User: The target is a DUF4286 domain-containing protein from Flavobacteriales.

Target sequence: MFIHNITTNVDESVVNDWLDWMHQTQIPAIMETGKFLSVKLCEVLVKEDLGGVTFAVQLTAETKEKLSSYLTDHSYKFKEAEMKLFNGKFGTFTTELKVISEYNH

Starting nanobody, numbered sequentially along its chain: QVQLAETGGGLVQPGGARTLSCAASESGPIPFAMGWYRQAPGKPRELVAEISIIGKTKYGDSLKGRFTISRDNAANTVNLQMNNLAPEDTALYYCNAKAFRAFRFEEYWGQGTQVTVSS

Predicted structure:
């Protein structure tokens, strides 16, 4: 399993709008690509003032091929959609992860 | 590890100006905040200026509007324009970067660049 992790710092003035848009529009559209099994939207718990509120969106793909296909064919339009609505009010960084193990109760 | 490369230090006359520059390495996480701290001999390190990835700025209380921080996100570079420099601005100036590696908050420091204000 592979994770596309998107860390975004969002200006306080637009946090609620950004969250509403993520829930109603962006995440559903990303999932419609068929490249991911699940998503977690998390707030990153830091005490530092980084100029906004920091979130992590973890998109879990079954295979490296599905993750690579998303990055090549789809990711640019979601980046453009976010820029269209929130330009100047957010900054983002992505990290690709391979799941080595997972333990459940 | 993010590497921070500082330039622009040196000797300057009172009333003069100087620009410090700091570049973060391309091989690490993009810093969500970058800035400058300074430490004069026998004093604690203090914030000079900080700028977030979204362009929000924060300045140390003692600077009286003489310093301006700017950032080029594409180049991972932060610049500090210092104007009307005085002997009390003499210090070792450290670049600082705040970033995430996955979910870990990480803070990085440069080696420092000396600014000396003397007549």
């Amino acid at each position: 399993m592979f994770i596309h992790n998107i860390t975004t710092n969002v200006d306080e003035s637009v946090v609620n709008d950004w969250l509403d848009w993520m829930h109603q529009t962006q995440i559903p559209a990303i999932m419609e690509t068929g490249k991911f099994l699940s998503v977690k939207l998390c707030e990153v718990l830091v005490k530092e003032d980084l100029g906004g509120v920091t979130f992590a969106v973890q998109l879990t793909a079954e295979t490296k091929e599905k993750l690579s296909s998303y990055l090549t064919d789809h990711s640019y339009k979601f980046k453009e959609a976010e820029m269209k609505l929130f330009n100047g009010k957010f900054g983002t960084f992505t990290t690709e992860l391979k799941v080595i193990s997972e333990y459940n109760h | 590890q993010v590497q921070l490369a500082e330039t622009g230090g040196g000797l300057v006359q009172p009333g003069g100006a100087r620009t410090l520059s700091c570049a973060a390495s391309e091989s690490g996480p993009i810093p969500f905040a970058m800035g400058w701290y300074r430490q004069a001999p026998g004093k604690p390190r203090e914030l000079v200026a900080e700028i977030s990835i979204i362009g929000k700025t924060k300045y140390g209380d003692s600077l009286k509007g003489r310093f301006t921080i700017s950032r080029d996100n594409a180049a991972n570079t932060v610049n500090l324009q210092m104007n009307n420099l005085a002997p009390e601005d003499t210090a070792l100036y450290y670049c600082n970067a705040k970033a995430f590696r996955a979910f870990r908050f990480e803070e990085y420091w440069g080696q420092g660049t000396q600014v000396t204000v003397s007549s």

Reply: Every structure and binding outcome here is a prediction from a modeled interface, not a measurement.

User: What does I30L in the binder's CDR1 do?

Reply: It underperforms the starting design, our reference, in silico. I30 rests against target F93, and the leucine version has no reliable pose. Both side chains are hydrophobic and equal in size, so the position of the branch may matter.

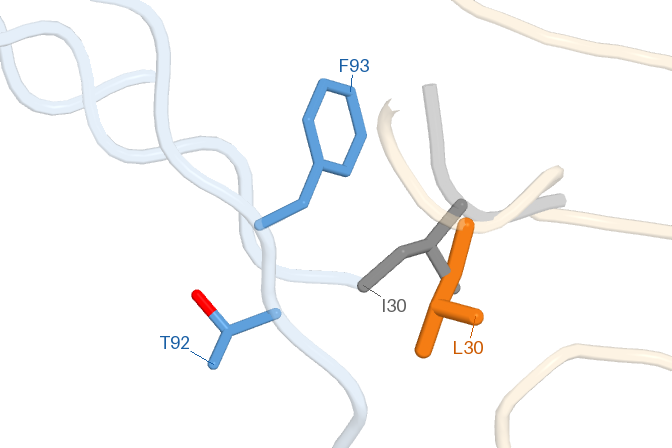
Binder mutation I30L near target T92 and F93, with the old side chain gray, the new one orange and target residues blue. Throughout, dashed lines are the polar contacts of just the one model drawn; only those that persist from model to model count as bonds in the text.

User: What about I30V, F32N and K56H together?

Reply: This design also underperforms in silico. In the reference, I30 meets target F93, F32 lies across target T7, N9, L50, T92 and F93, and K56 in CDR2 forms a salt bridge with target D11. The mutant cannot be placed confidently. Losing an aromatic ring and a dependable positive charge could both hurt, but their effects are not separated.

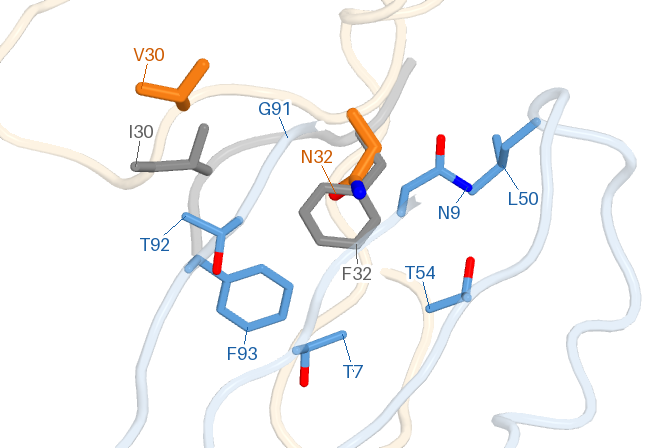
F32N and I30V, with target residues including N9, L50 and F93.

User: And G28N in CDR1?

Reply: In silico, it underperforms the reference. G28 only grazes target F93, and the model finds no dependable pose with asparagine. So marginal a contact does not explain the result.

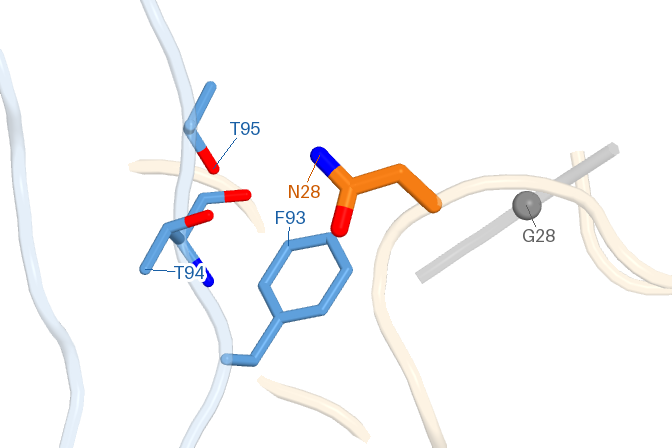
G28N overlaid on the reference pose, beside target F93, T94 and T95.

User: How does I53V in CDR2 fare?

Reply: It underperforms in silico. I53 sits against target G91. Valine is a carbon smaller and may reach that backbone less well, though its placement is too uncertain to tell.

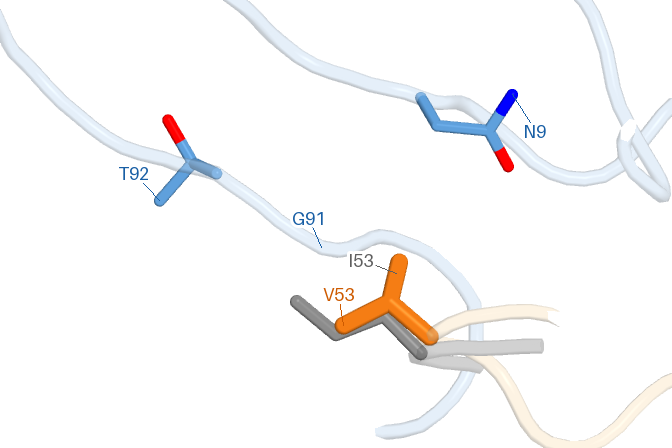
I53V near target N9, G91 and T92.

User: What happens next door with S52P?

Reply: The proline design underperforms the reference in silico. S52 lightly brushes target L50 and G51, while the mutant has no trustworthy pose. Proline restricts the backbone and removes its amide hydrogen, which might distort CDR2.

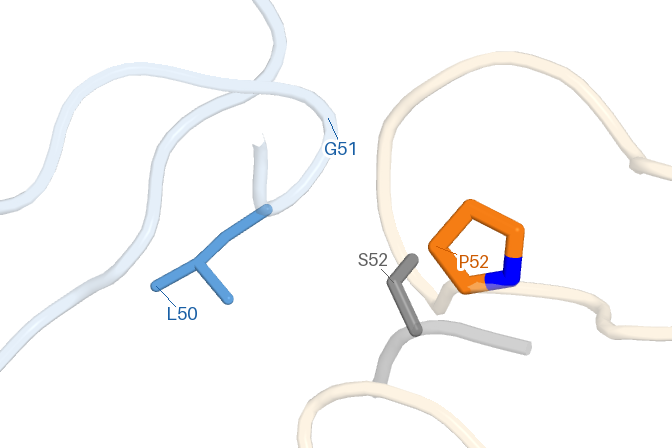
S52P beside target L50 and G51.

User: Suppose G28Y, F32T and I54A are combined?

Reply: The combination underperforms in silico. It adds bulk near target F93, removes the F32 ring from the patch around target N9 and L50, and shortens I54, which touches target D11 and F90. Lost packing is a plausible cause, but no clear pose emerges and no single mutation can be blamed.

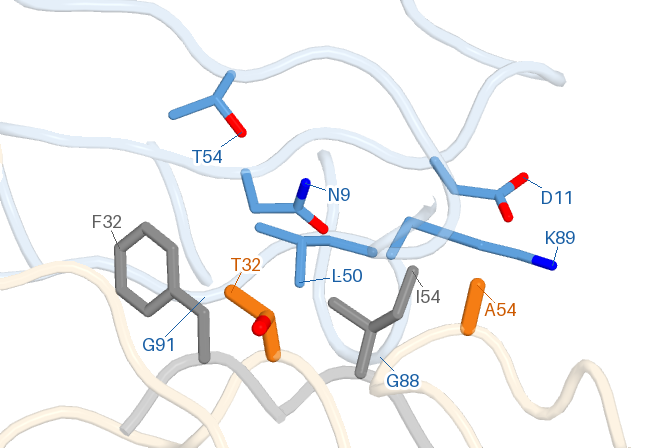
I54A and F32T, with target residues including N9, D11 and L50.

User: What about I54F, K56R and F103T?

Reply: This design outperforms the start in silico and becomes the reference, carrying all three mutations forward. Where I54 reaches target D11 and F90, F54 also covers target N9, V10 and K89, so a broad ring seems to suit this surface. R56 preserves the salt bridge to target D11 and the contact with target G51. In CDR3, T103 touches target V44, replacing the contacts of F103 with target N5, A56 and Q58.

Elsewhere, binder E50 and S52 settle against target L50, and A102 gains a backbone hydrogen bond to target T7. I30 leaves target F93, and F32 leaves target T7 and T92. The wider reach of F54 is an appealing explanation, but the gain belongs to the set.

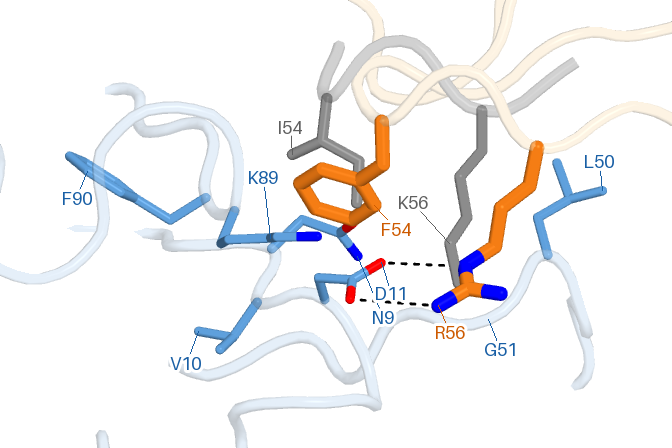
I54F and K56R, with target residues including N9, D11, K89 and F90.

User: From there, what do P29L and F54K do?

Reply: They underperform the new reference in silico by a wide margin. P29 in CDR1 leans on target F93, and F54 spans target N9 to D11, K89 and F90. The mutant has no convincing pose. Leucine may loosen the loop, while lysine trades the ring for a positive charge that target K89 might repel.

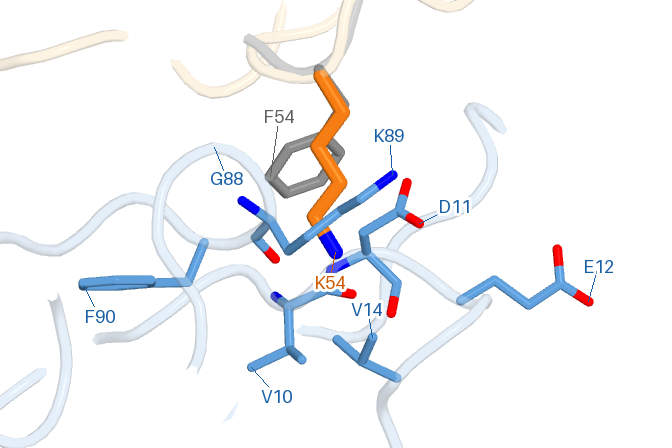
F54K overlaid on the reference pose, near target D11, K89 and F90.

User: And F54N with T103F?

Reply: This pair underperforms heavily in silico. Small, polar asparagine replaces the ring lying against target V10 and F90, and the original phenylalanine replaces T103, which touches target V44. The new contacts are unresolved. Lost packing at 54 is a likely cost, though the added bulk at 103 could also contribute.

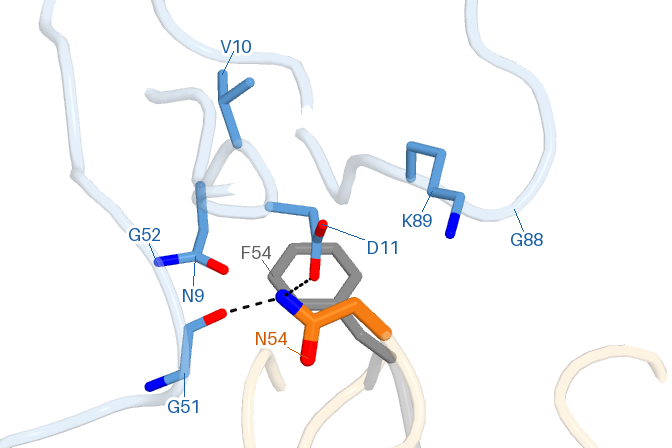
F54N, with target residues including N9, V10, D11 and K89.

User: What does S52N do by itself?

Reply: It strongly outperforms the reference in silico and is carried forward. S52 simply rests against target L50, whereas N52 hydrogen bonds to that residue's backbone. The longer amide side chain probably reaches a partner that serine's hydroxyl does not.

Binder K58 also gains a hydrogen bond to the backbone of target D49, and F32 picks up target L50 and G52, although binder E50 loses its contact with target L50. One mutation thus appears to improve the fit along this whole target loop.

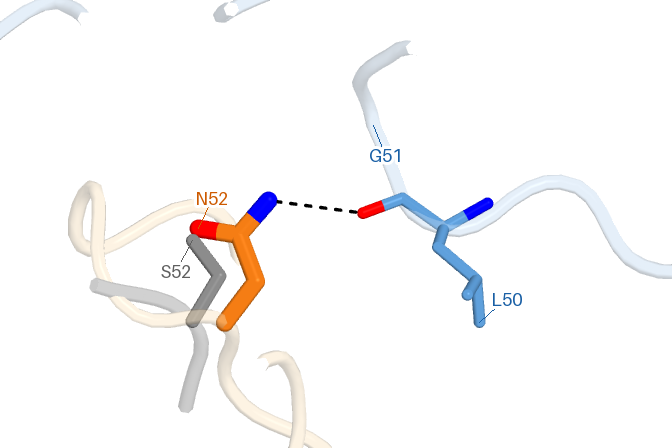
S52N beside target L50 and G51.

User: How about F32N, F54Y and F105G?

Reply: In silico, that design greatly underperforms the reference. It strips away the F32 ring at target N9, L50 and G52, and the CDR3 ring of F105 at target V46, while adding a hydroxyl to F54. No pose is reliable. Lost hydrophobic packing could account for this, so tyrosine at 54 cannot be judged separately.

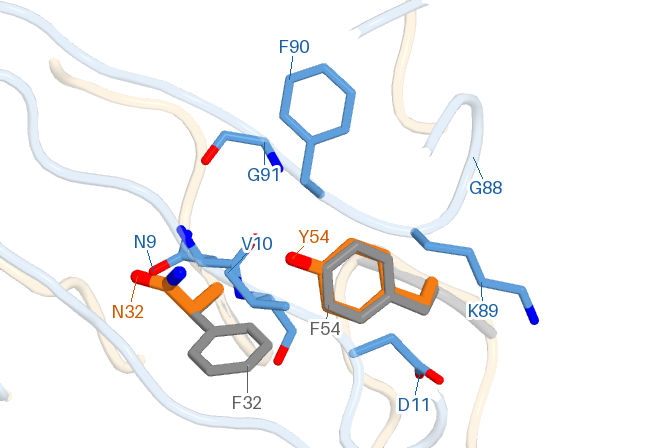
F54Y and F32N overlaid on the reference pose, near target N9, D11 and F90.

User: What comes of G28N with A102G?

Reply: The pair outperforms in silico, and both mutations join the reference. N28 has no persistent target contact, where G28 skims target F93. In CDR3, G102 keeps the backbone hydrogen bond to target T7 but gives up alanine's contact with target T95.

These contacts do not explain the gain. Glycine might let the loop form that bond with less strain, but A102G is not tested alone. G28N by itself hurts the starting design, so a mutation that fails in one setting can still be part of an improvement in another.

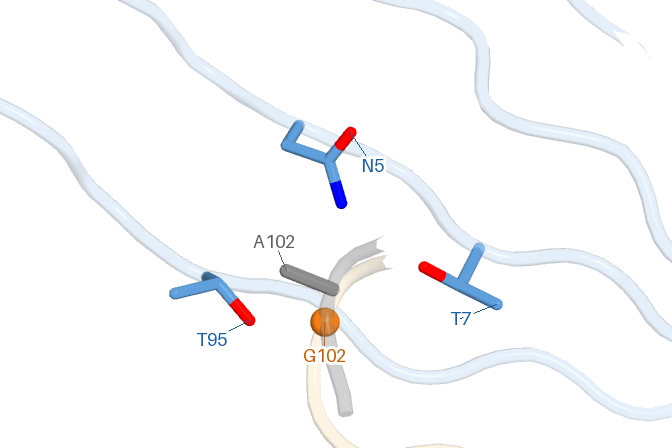
A102G near target N5, T7 and T95.

User: How do F32L, F54L and F105Y compare?

Reply: They underperform the reference substantially in silico. F32 covers target N9, L50 and G52, F54 bridges the target segments around V10 and F90, and F105 meets target V46. The mutant's placement is uncertain. Leucine remains hydrophobic but may lack the breadth of those flat rings, and the new hydroxyl at 105 might sit poorly beside a valine.

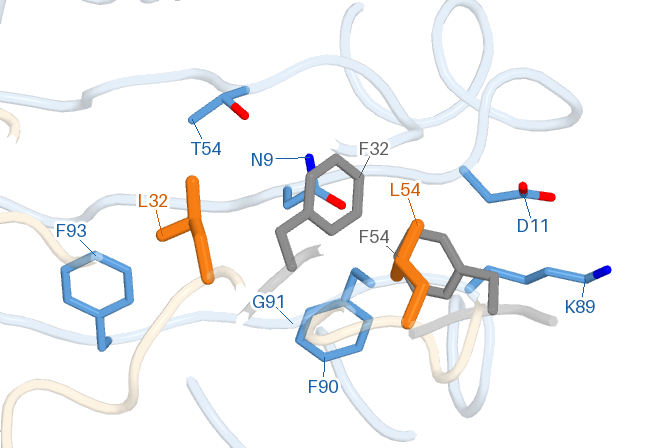
F54L and F32L, with target residues including N9, D11, F90 and F93.

User: What about I53R and K98R?

Reply: Together they underperform sharply in silico. I53 hardly reaches target N9, and R53 only brushes target N9 and G91. In CDR3, K98 lies against target E48, whereas R98 merely grazes target L50. Binder E50 and N52 gain packing with target L50, and F100 with target T7, but F32 and F100 lose target L50, and K58 loses its bond to target D49. The bulkier arginines may unsettle the fit around that loop.

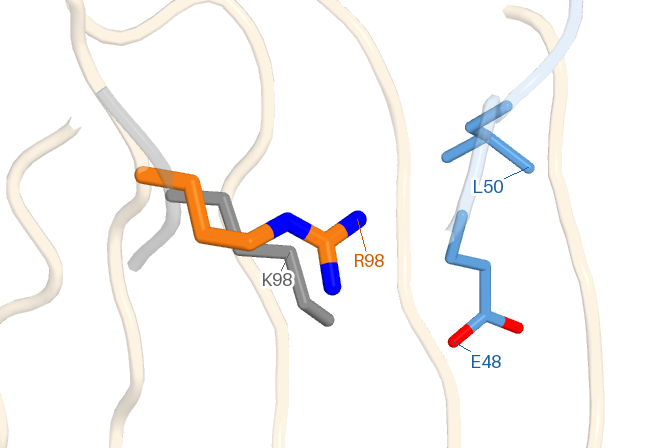
K98R beside target E48 and L50.

User: And N52D, R56F and G102K?

Reply: This trio underperforms by a large margin in silico, with no settled pose. Aspartate lacks the amide donor that N52 may use to bond to the backbone of target L50. Phenylalanine cannot replace the salt bridges that R56 now makes with target D11 and E12. Lysine adds a long, charged side chain where G102 bonds to target T7. Any of these could contribute.

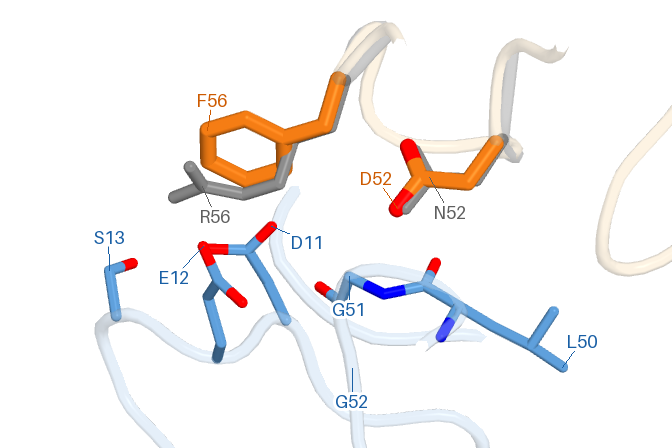
R56F and N52D overlaid on the reference pose, near target D11, E12 and L50.

User: What does K98R do alone?

Reply: It underperforms severely in silico. K98 only lies against target E48, while R98 forms a salt bridge with it. Binder F32 also gains target E48, and binder E50 and N52 pack against target L50. However, F32 leaves target L50, R56 leaves target G51, and K58 loses its hydrogen bond to target D49.

Both designs with R98 share those losses at F32 and K58, suggesting that arginine disturbs the surrounding fit. A new salt bridge need not repay what it displaces.

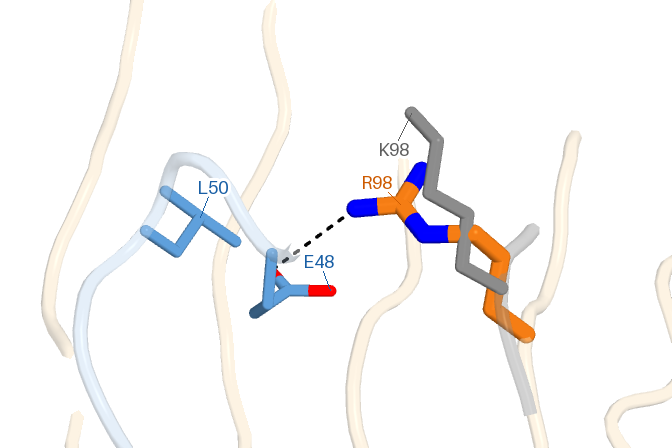
K98R on its own, near target E48 and L50.

User: What happens with P29V, R56K and F100Y?

Reply: In silico, the design underperforms markedly, and its contacts cannot be assigned with confidence. Valine removes the rigid proline beside target F93. Lysine keeps the charge at 56 but may span target D11 and E12 less well than arginine. Tyrosine adds a hydroxyl where F100 nestles among target V44, V46, L50 and T54, a mostly nonpolar patch. The individual costs are unknown.

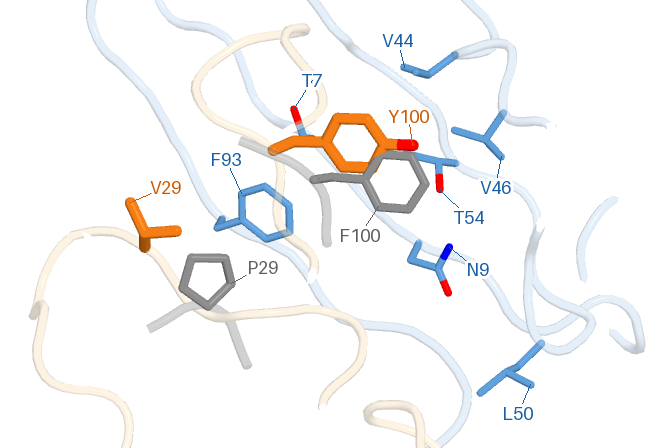
F100Y and P29V, with target residues including V44, V46, L50 and F93.

User: How about F32V with G102N?

Reply: The pair underperforms the reference in silico. V32 retains target N9 but loses the ring's contacts with target L50 and G52. N102 keeps the backbone bond to target T7, adds a hydrogen bond to target N5 and touches target T95. Binder N28 and T103 also gain contacts with target F93 and V44, respectively. The missing ring may outweigh these additions, or the loop may prefer glycine.

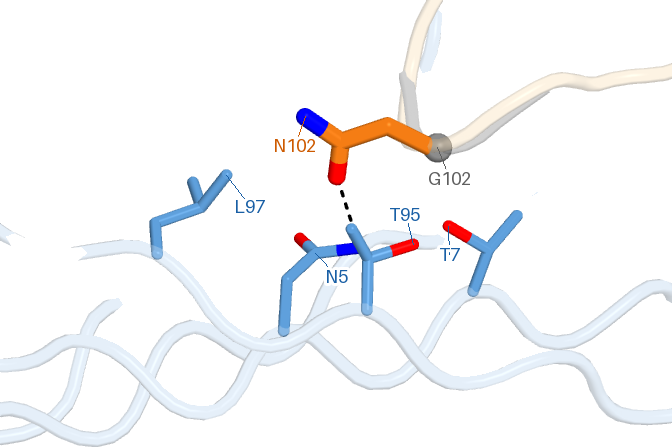
G102N near target N5, T7, T95 and L97.

User: Which design is best overall, and what does this target want from a binder?

Reply: The best carries G28N, S52N, I54F, K56R, A102G and F103T. It far outperforms the start in silico, and its interface is predicted with confidence.

Final sequence: QVQLAETGGGLVQPGGARTLSCAASESNPIPFAMGWYRQAPGKPRELVAEINIFGRTKYGDSLKGRFTISRDNAANTVNLQMNNLAPEDTALYYCNAKAFRGTRFEEYWGQGTQVTVSS

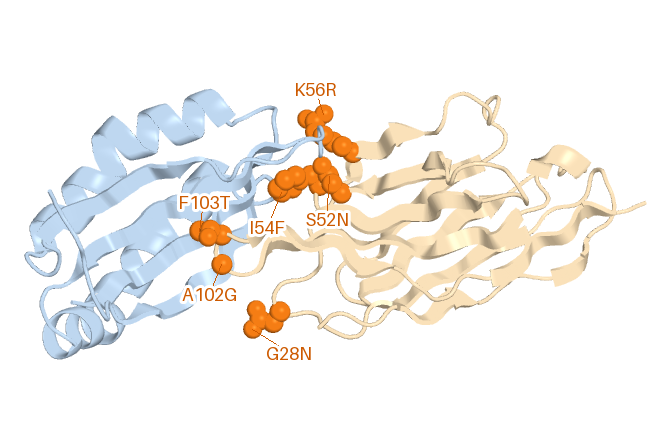
The final complex, with the target pale blue, the binder pale orange and side chains that differ from the start as orange spheres.

The predictions favor broad, nonpolar rings on the binder: F32 against target N9, L50 and G52, F54 across target N9 to D11, K89 and F90, and F100 and F105 around target V46. Binder P29 adds a contact with target F93. Designs with smaller or more polar replacements for these rings underperform, although each also carries other mutations.

Around that packing, the predictions favor well-placed polar groups. The clearest case is binder N52, whose amide bonds to the backbone of target L50, accompanied by K58 bonding to the backbone of target D49. Binder R56 supplies a positive charge for target D11 and E12, and G102 offers its backbone to target T7. At 98, lysine is clearly preferred to arginine. Binder E107 remains near the like charge of target E48, a possible weakness that no design tests.

The predictions argue against proline at 52, removing the charge at 56, shrinking the aromatic side chains, and adding contacts at the expense of the fit around target D49 and L50.